# Reading an antibody interface with a BolA/YrbA family protein

The target is a BolA/YrbA family protein from an unclassified Synechococcus.

Target sequence: MDPREIEALVRAALPGARVQVEDTVGDGHHFQAIVVAEQFQGLPLIKQHRLVNEALKAYLQDGRLHALALRTFTPAQWEQLQGLDSGSSAN

Starting antibody Fv, with heavy and light chains each numbered sequentially: VH: QVQLVQSGAEVKKPGASVKVSCKASGYTFDDHLMHWVRQAPGQGLEWMGWIVTFSGSANYAQKVQGRVTMTADTSTSTAYMDLRSLRSDDTAVYYCARNEDGIGFDVWGQGTTVTVSS VL: DIVMTQTPLSLSVTPGQPASISCKSSQSVQDIDGNDQLYWYLQKPGQPPQLLIYEASNRFSGVPDRFSGSGSGTDFTLKISRVEAEDVGIYYCMQYLAQDATFGQGTKVEIK

Predicted complex (target, then binder):
């Protein structure tokens, strides 16, 4: 499975999402991903993970996708995290 | 009643690995994150990471990144923490703790003592 | 990493008297919705930790009303209005802002 296939499936389920996917071992079965989506607003982390896993359900069930190391954020959370890393905002 | 019951005490030599189990009961295991926290003798609490139980996706503290693997078996409602390349400073009590969204670590296991000595 | 600093590290209290514990974070632990991701735990002797306070000021179910939390941003306080013998143990603050948790060093509370 290609990282771009995962990106496409996630974006189809979560329109407007920012999706970054990497094949961690180069085997086409083990991936890591960051998903940034407005649809996560108001959801606990576990439910955010369920939304992404539901979009990939068929591929997880038939073994094309063995493992996904996943991080999920709202756009506001993502911006806050990047601000912590950079240390200051311009005003 | 919600419970987390952990495996028994372990004594290991440096360079070995340990796998601690945490069996959940009284709630829907698949609906909560599981955290792992350790405490060296006479020291404070140190967070080790979390796992999403239904998917196996995990996030590890930087200090243990590369040496720890967290897994979960939803058919047995059991979480596992595997710590490799053990050192004497890994001697600690290891706790599993359930995260309740919006509330924090509301249920803790009884702890598992791991002693690493030559 | 967000560093959590507790003061004092040890506290000896006469039964029935108040106790106050400070927790300061190196960065704001307030999330984008304005909620402080700050938690207090008690570890009684020989026991695992137990949750006392969530989101800075909310008492967890079954926690006596003599426990109260306050503060925001970087500066937090746990108060015990009247310390009882069962309150002996080590108190920890914890931040959980960006899906990573960090504990303070702990404050040992004992009866004199």
């Amino acid at each position: 499975m290609d990282p771009r296939e995962i990106e496409a499936l996630v974006r189809a389920a979560l329109p407007g999402a920012r999706v970054q996917v990497e094949d961690t071992v180069g085997d086409g079965h083990h991936f890591q991903a960051i998903v940034v989506a407005e649809q996560f607003q108001g959801l606990p982390l576990i439910k955010q993970h369920r939304l992404v896993n539901e979009a990939l359900k068929a591929y997880l069930q038939d073994g094309r996708l063995h493992a996904l190391a996943l991080r999920t954020f709202t756009p506001a959370q993502w911006e806050q995290l990047q601000g912590l890393d950079s240390g200051s905002s311009a005003n | 009643q919600v419970q987390l019951v952990q495996s028994g005490a372990e004594v290991k030599k440096p360079g070995a690995s340990v796998k601690v189990s945490c069996k959940a009961s009284g709630y829907t295991f698949d609906d909560h994150l599981m955290h792992w926290v350790r405490q060296a003798p006479g020291q404070g609490l140190e967070w080790m990471g979390w796992i999403v139980t239904f998917s196996g996706s995990a996030n590890y503290a930087q200090k243990v990144q590369g040496r720890v693997t967290m897994t979960a078996d939803t058919s047995t409602s059991t979480a596992y923490m595997d710590l490799r390349s053990l050192r004497s400073d890994d001697t600690a009590v290891y706790y599993c703790a359930r995260n309740e969204d919006g509330i924090g670590f509301d249920v803790w296991g009884q702890g598992t003592t791991v002693t690493v000595s030559s | 990493d967000i560093v959590m600093t507790q003061t004092p590290l040890s506290l000896s209290v006469t039964p029935g008297q108040p106790a106050s514990i400070s927790c300061k974070s190196s960065q704001s632990v307030q999330d984008i919705d304005g909620n402080d991701q700050l938690y207090w735990y008690l570890q009684k002797p020989g026991q695992p930790p137990q949750l006392l306070i969530y989101e800075a000021s909310n008492r967890f179910s079954g926690v006596p009303d003599r426990f109260s939390g306050s503060g925001s941003g970087t500066d937090f306080t746990l108060k015990i209005s009247r310390v009882e013998a069962e309150d002996v143990g080590i108190y920890y603050c914890m931040q959980y802002l960006a899906q990573d948790a960090t504990f303070g060093q702990g404050t040992k509370v004992e009866i004199k």

All structures and binding effects described here are computed, not measured.

## The first loop of each chain

Problem: Light Asp33, in CDR-L1, has no stable contact with the target. What does light Asp33→Leu do?

Solution: Computed binding goes down sharply, and the start remains the working design. The variant has no reliable placement on the target, so contacts cannot explain the loss. A hydrophobic side chain may be poorly suited to this loop position.

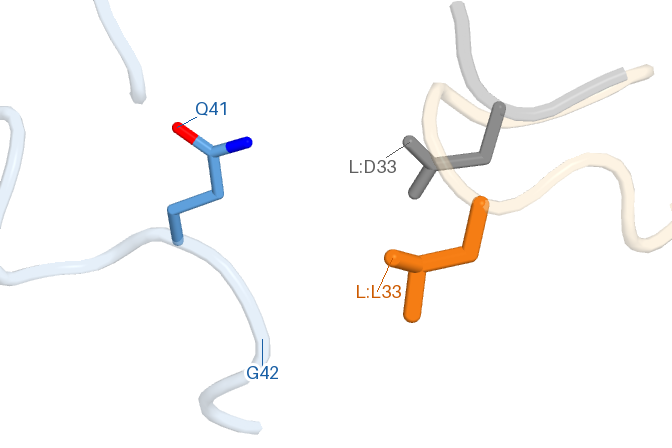
Light Asp33→Leu is shown near target Gln41 and Gly42, with the old side chain gray, the new one orange and target residues blue. Here and below, any dashes link polar atoms that lie close in one sampled model; the text follows the consensus of the predictions, so the two can differ.

Problem: Heavy Leu33, in CDR-H1, rests against target Leu45. How does heavy Leu33→Trp fare?

Solution: It underperforms badly in silico and is dropped. The original leucine makes a compact hydrophobic contact, whereas the tryptophan variant cannot be positioned with confidence. Its double ring is plausibly too large for the space.

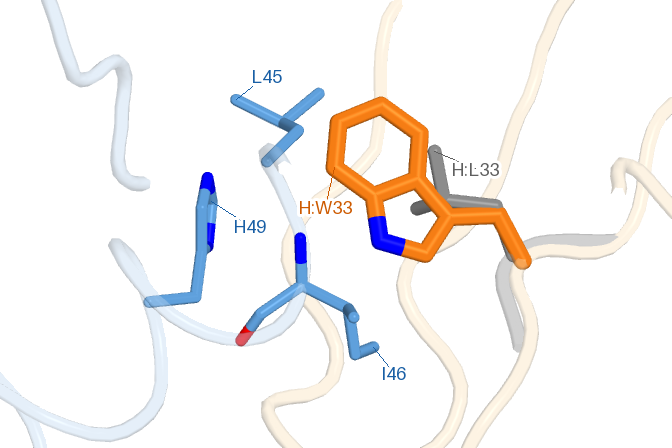
Heavy Leu33→Trp is overlaid on the earlier design's pose, beside target Leu45, Ile46 and His49.

Problem: What follows from pairing heavy His32→Trp in CDR-H1 with light Ile32→Thr in CDR-L1?

Solution: The predicted effect is positive, and both substitutions enter the working design. Heavy residue 32 only grazes target Ile46, before and after. Light Thr32 keeps the isoleucine's contact with target Ala76 and adds Gln77 and Gln80, polar neighbours that may suit its hydroxyl group. Heavy Asp101 also gains packing against target Leu45 and a hydrogen bond to its backbone. Neither substitution can be credited separately.

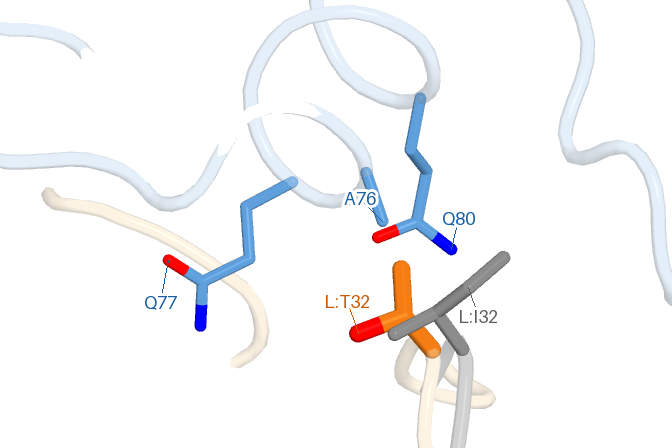
Light Ile32→Thr is shown with target Ala76, Gln77 and Gln80.

## The third loops and the heavy-chain face

Problem: Light Ala98, in CDR-L3, makes no lasting target contact. What happens with light Ala98→Leu?

Solution: Computed binding goes up, and the leucine is carried forward. It lies against target Gln77, Gln80 and Leu81, while its backbone hydrogen-bonds to target Arg71. Light Gln99 gains a hydrogen bond to that arginine too. The larger nonpolar side chain probably covers a helix surface that alanine cannot reach.

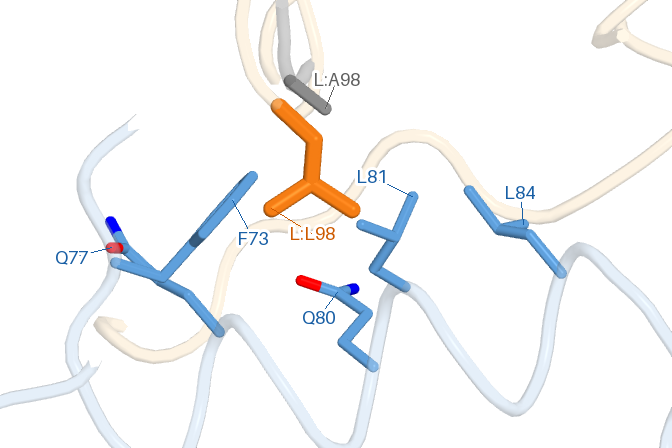
Light Ala98→Leu is shown among target Phe73, Gln77, Gln80, Leu81 and Leu84.

Problem: Heavy Asp101, in CDR-H3, meets target Pro44 and Leu45. How does heavy Asp101→Phe compare?

Solution: It is far inferior by the score, so aspartate stays. Phenylalanine still touches target Pro44 but loses both the packing and the backbone hydrogen bond at Leu45. The bond from light Leu98 to target Arg71 also disappears. Target Leu45 begins a helix, where exposed backbone NH groups often favor an acceptor such as aspartate, which may explain why a nonpolar ring fits poorly.

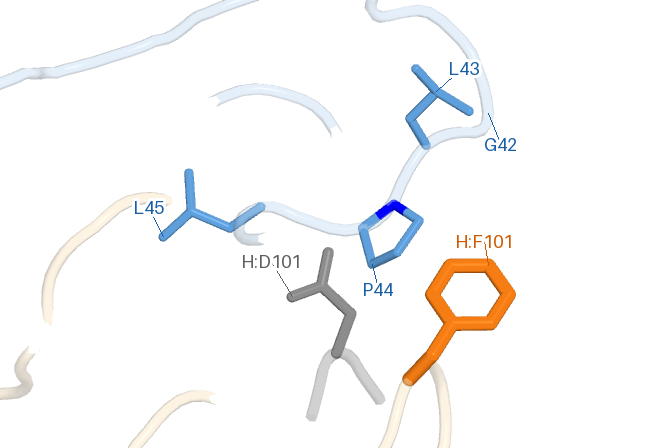
Heavy Asp101→Phe is shown beside target Gly42, Leu43, Pro44 and Leu45.

Problem: Heavy Trp50, in CDR-H2, contacts target Leu45, His49 and Arg71. What is the effect of heavy Trp50→Asp?

Solution: The substitution is predicted to be roughly neutral, and the working design keeps tryptophan. Aspartate holds none of the ring's contacts, and a hydrogen bond that light Asp33 now makes to target Gln41 is lost as well. The contacts do not explain this tolerance: a residue can look important yet prove replaceable.

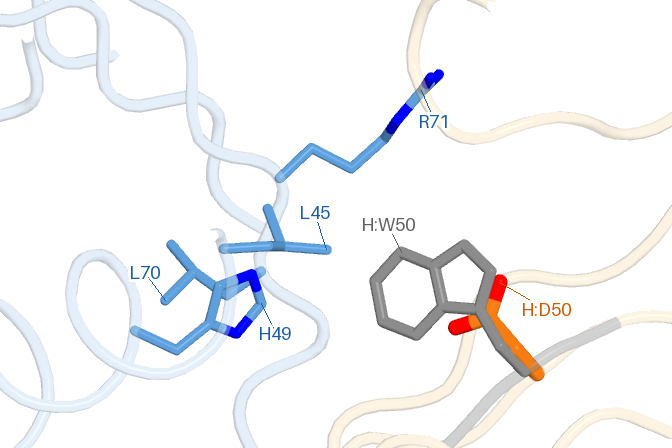
Heavy Trp50→Asp is shown with target Leu45, His49, Leu70 and Arg71.

Problem: What happens when heavy Leu33→Trp is combined with heavy Asp101→Gly?

Solution: The predicted effect is strongly negative, and neither is kept. Beforehand, the leucine brushes target Leu45 and Ile46, and the aspartate engages target Pro44 and Leu45. Afterwards, no dependable bound arrangement emerges. Removing a side chain from CDR-H3 does not rescue the tryptophan, although glycine's own effect is unknown.

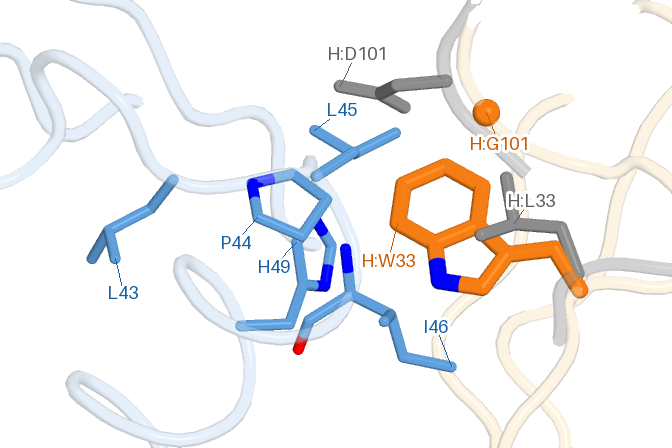
Heavy Leu33→Trp and Asp101→Gly are overlaid on the earlier design's pose, near target Pro44, Leu45, Ile46 and His49.

Problem: Heavy Phe54, in CDR-H2, lies along target Ile46, His49, Arg50 and Asn53. How does heavy Phe54→Ile perform?

Solution: It underperforms in silico by a wide margin and is set aside. Isoleucine reaches only target Ile46 and Arg50. Heavy Ser55 gains a hydrogen bond to target His49, but heavy Asp30 loses its bond to target Arg50, and heavy Trp50 and Asn59 leave target Arg71. A broad, flat ring seems to cover this helix better than a branched chain.

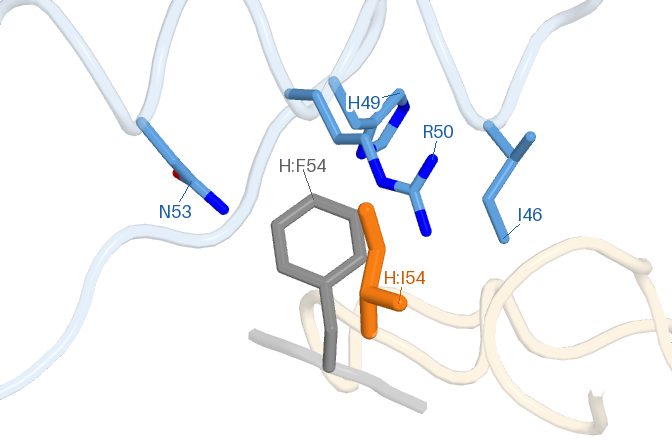
Heavy Phe54→Ile is shown against target Ile46, His49, Arg50 and Asn53.

## Along the target's strand

Problem: Light Asp100, in CDR-L3, makes only glancing contact with target Arg71. What does light Asp100→Pro do?

Solution: It is predicted to be highly deleterious and is not adopted. The modelled complex is too uncertain to show new contacts. Proline restricts the backbone and lacks an amide hydrogen, so it may distort the loop carrying light Leu98 and Gln99.

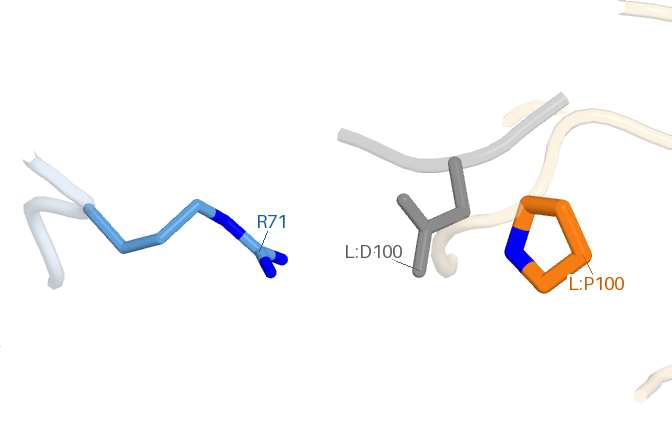
Light Asp100→Pro is overlaid on the earlier design's pose, near target Arg71.

Problem: At the same position, what does light Asp100→Thr do?

Solution: This variant outperforms the working design in silico and replaces it. Threonine has no persistent target contact, even with Arg71, so direct contacts do not account for the gain. It may instead support a favorable loop shape.

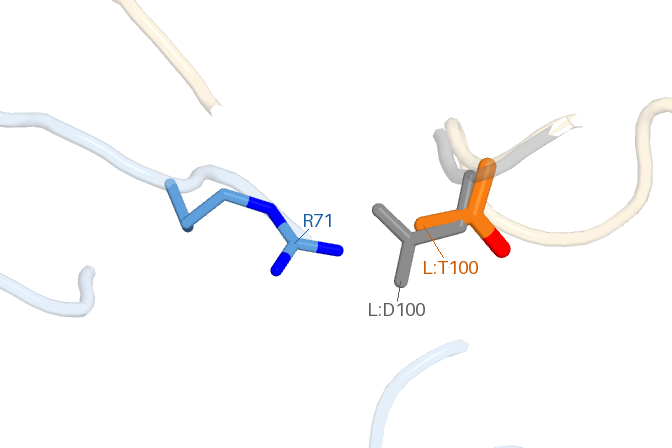
Light Asp100→Thr is shown near target Arg71.

Problem: Heavy Ser57, in CDR-H2, hydrogen-bonds to the backbone of target Leu70. How does heavy Ser57→Ile fare?

Solution: Computed binding goes down steeply, so serine remains. Isoleucine trades the hydrogen bond for packing against target Leu68 and Leu70. Meanwhile, heavy Leu33 loses touch with target Ile46, and heavy Trp50 with target Arg71. The strand's backbone appears to prefer a small polar partner, and added bulk may displace neighbouring contacts.

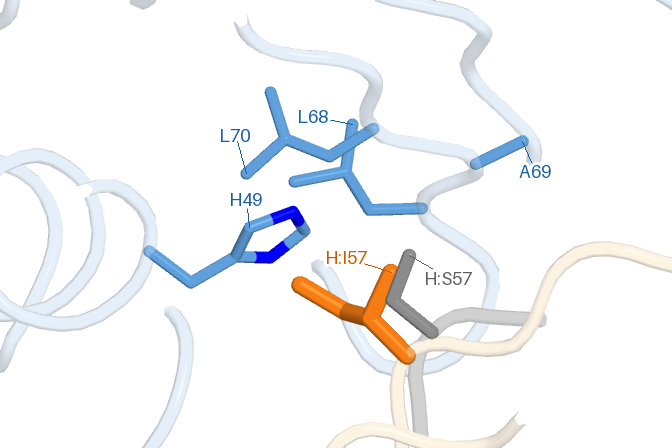
Heavy Ser57→Ile is shown with target His49, Leu68, Ala69 and Leu70.

## The rim and the helix contacts

Problem: In the working design, light Asp33 hydrogen-bonds to target Gln41. What comes of reversing its charge with light Asp33→Lys?

Solution: Computed binding is about level, and aspartate is retained. Lysine gives up the bond and finds no regular partner, suggesting that neither the bond nor the negative charge is essential. Given the earlier leucine trial, polarity may be what matters here.

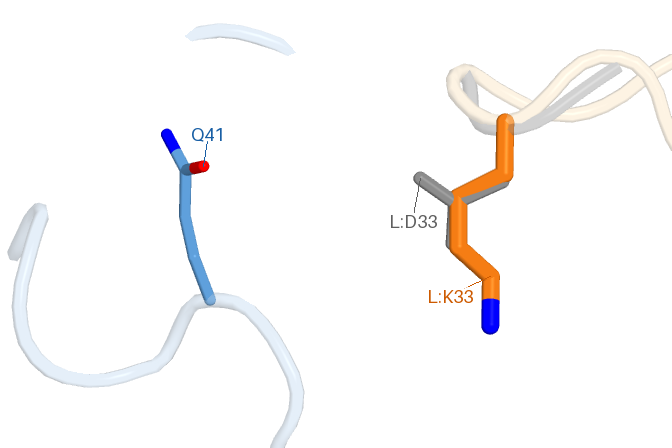
Light Asp33→Lys is shown beside target Gln41.

Problem: How do heavy Asp101→Glu and light Leu98→Lys perform together?

Solution: The pair is much inferior by the score and is discarded. Glutamate keeps the charge and the contact with target Pro44, but misses the Leu45 backbone. Lysine retains target Leu81 while losing Gln77, Gln80 and the bond to Arg71. Light Gln27 and Leu97 also part from target Leu84 and Gln80, respectively. The longer acid, the new charge against the helix, or both could be responsible.

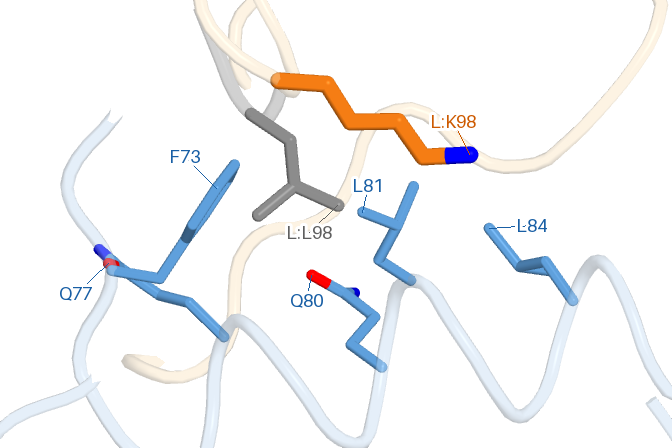
Light Leu98→Lys is shown among target Phe73, Gln77, Gln80, Leu81 and Leu84.

Problem: What results from heavy Trp50→Leu together with light Leu98→Met?

Solution: The predicted effect is large and negative, leaving the working design unchanged. Heavy Leu50 loses the ring's contacts, and heavy Asn59 separates from target Arg71. Light Met98 keeps target Gln77 and Leu81 and adds Phe73, but loses Gln80 and the backbone bond to Arg71. The earlier tolerance of heavy Asp50 casts some suspicion on methionine, but neither substitution is tested alone.

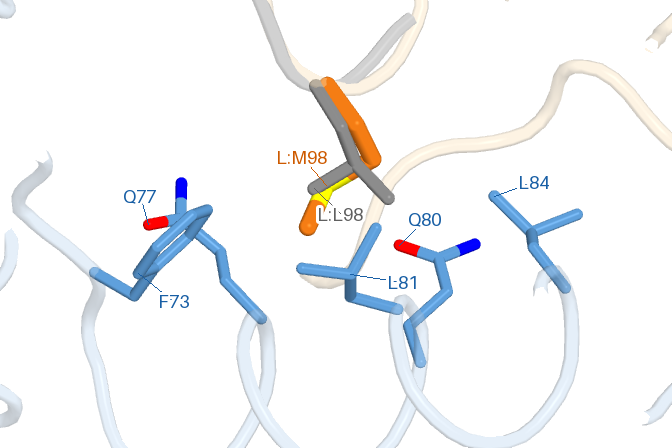
Light Leu98→Met is shown with target Phe73, Gln77, Gln80, Leu81 and Leu84.

Problem: Light Ser28, in CDR-L1, has no consistent target partner. What does light Ser28→His change?

Solution: It is predicted to be essentially neutral and is not carried forward. Histidine likewise forms no stable contact. Light Ile2 newly touches target Leu84, without an evident benefit.

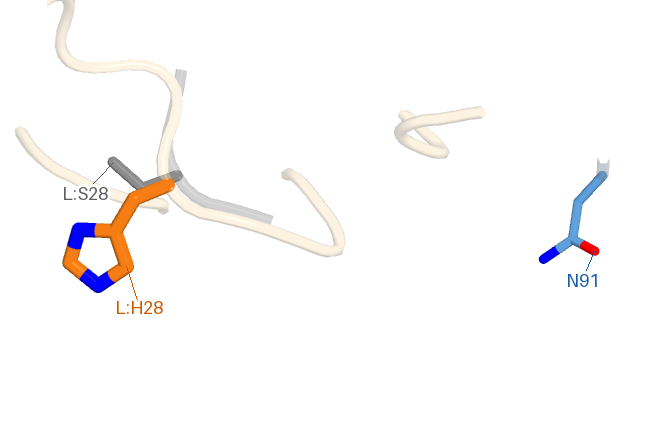
Light Ser28→His is shown with target Asn91.

Problem: Heavy Asp30, in CDR-H1, hydrogen-bonds to target Arg50. How does heavy Asp30→Lys fare alongside heavy Ser57→Met?

Solution: Computed binding goes far down, and both are rejected. Lysine preserves the bond, which uses the binder's backbone, though it brings positive charge near an arginine. Methionine touches target Leu68 and Leu70 but lacks serine's hydrogen bond. Heavy Leu33 loses target Ile46, and heavy Trp50 and Asn59 lose target Arg71. The pattern resembles heavy Ser57→Ile, but charge repulsion could also contribute.

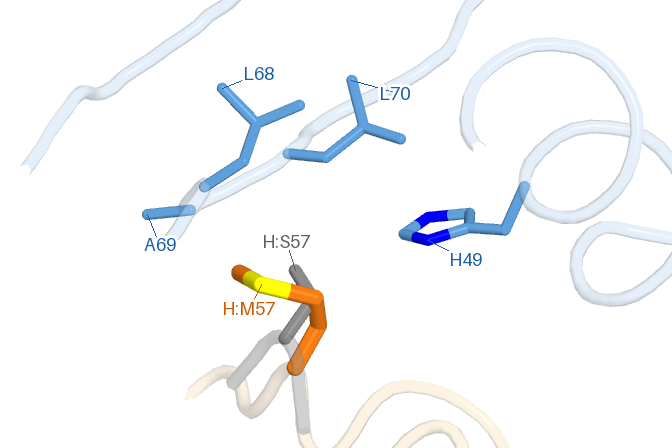
Heavy Ser57→Met is shown beside target His49, Leu68, Ala69 and Leu70.

## The whole interface

The best design overall carries heavy His32→Trp with light Ile32→Thr, Ala98→Leu and Asp100→Thr. It greatly outperforms the start in silico, and its interface is predicted with confidence.

Final sequence: VH: QVQLVQSGAEVKKPGASVKVSCKASGYTFDDWLMHWVRQAPGQGLEWMGWIVTFSGSANYAQKVQGRVTMTADTSTSTAYMDLRSLRSDDTAVYYCARNEDGIGFDVWGQGTTVTVSS VL: DIVMTQTPLSLSVTPGQPASISCKSSQSVQDTDGNDQLYWYLQKPGQPPQLLIYEASNRFSGVPDRFSGSGSGTDFTLKISRVEAEDVGIYYCMQYLLQTATFGQGTKVEIK

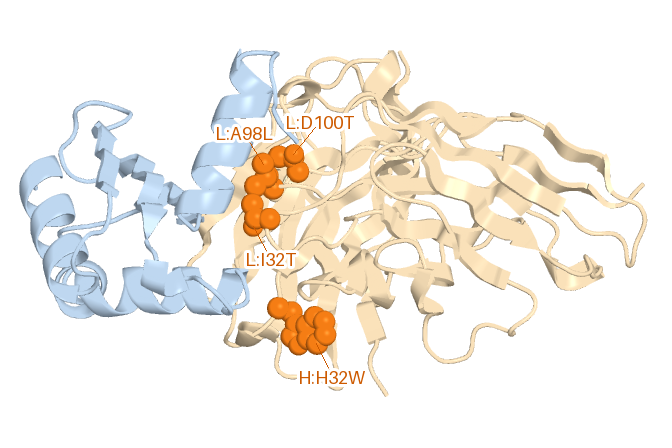
The final complex is shown with the target pale blue, the binder pale orange and the side chains that differ from the start as orange spheres.

Along the target helix from Leu45 to Asn53, the predictions favor an aromatic ring at heavy 54, a compact hydrophobic residue at heavy 33, and aspartate at heavy 101 to meet the backbone. On the target strand, they favor a small hydrogen-bonding residue at heavy 57, while light Gln99 engages target Arg71 and Thr72.

Against the target helix around Gln77 to Leu81, they favor leucine at light 98. Light Thr32 also meets this helix, though its predicted benefit is seen only together with heavy Trp32. Threonine is preferred at light 100 despite lacking direct contact, and light 28 and heavy 50 each tolerate the single substitution tried alone.

The predictions argue against tryptophan at heavy 33, leucine at light 33 and proline at light 100. They also disfavor exchanging hydrogen bonds to the target's backbone for hydrophobic bulk at heavy 57 or heavy 101.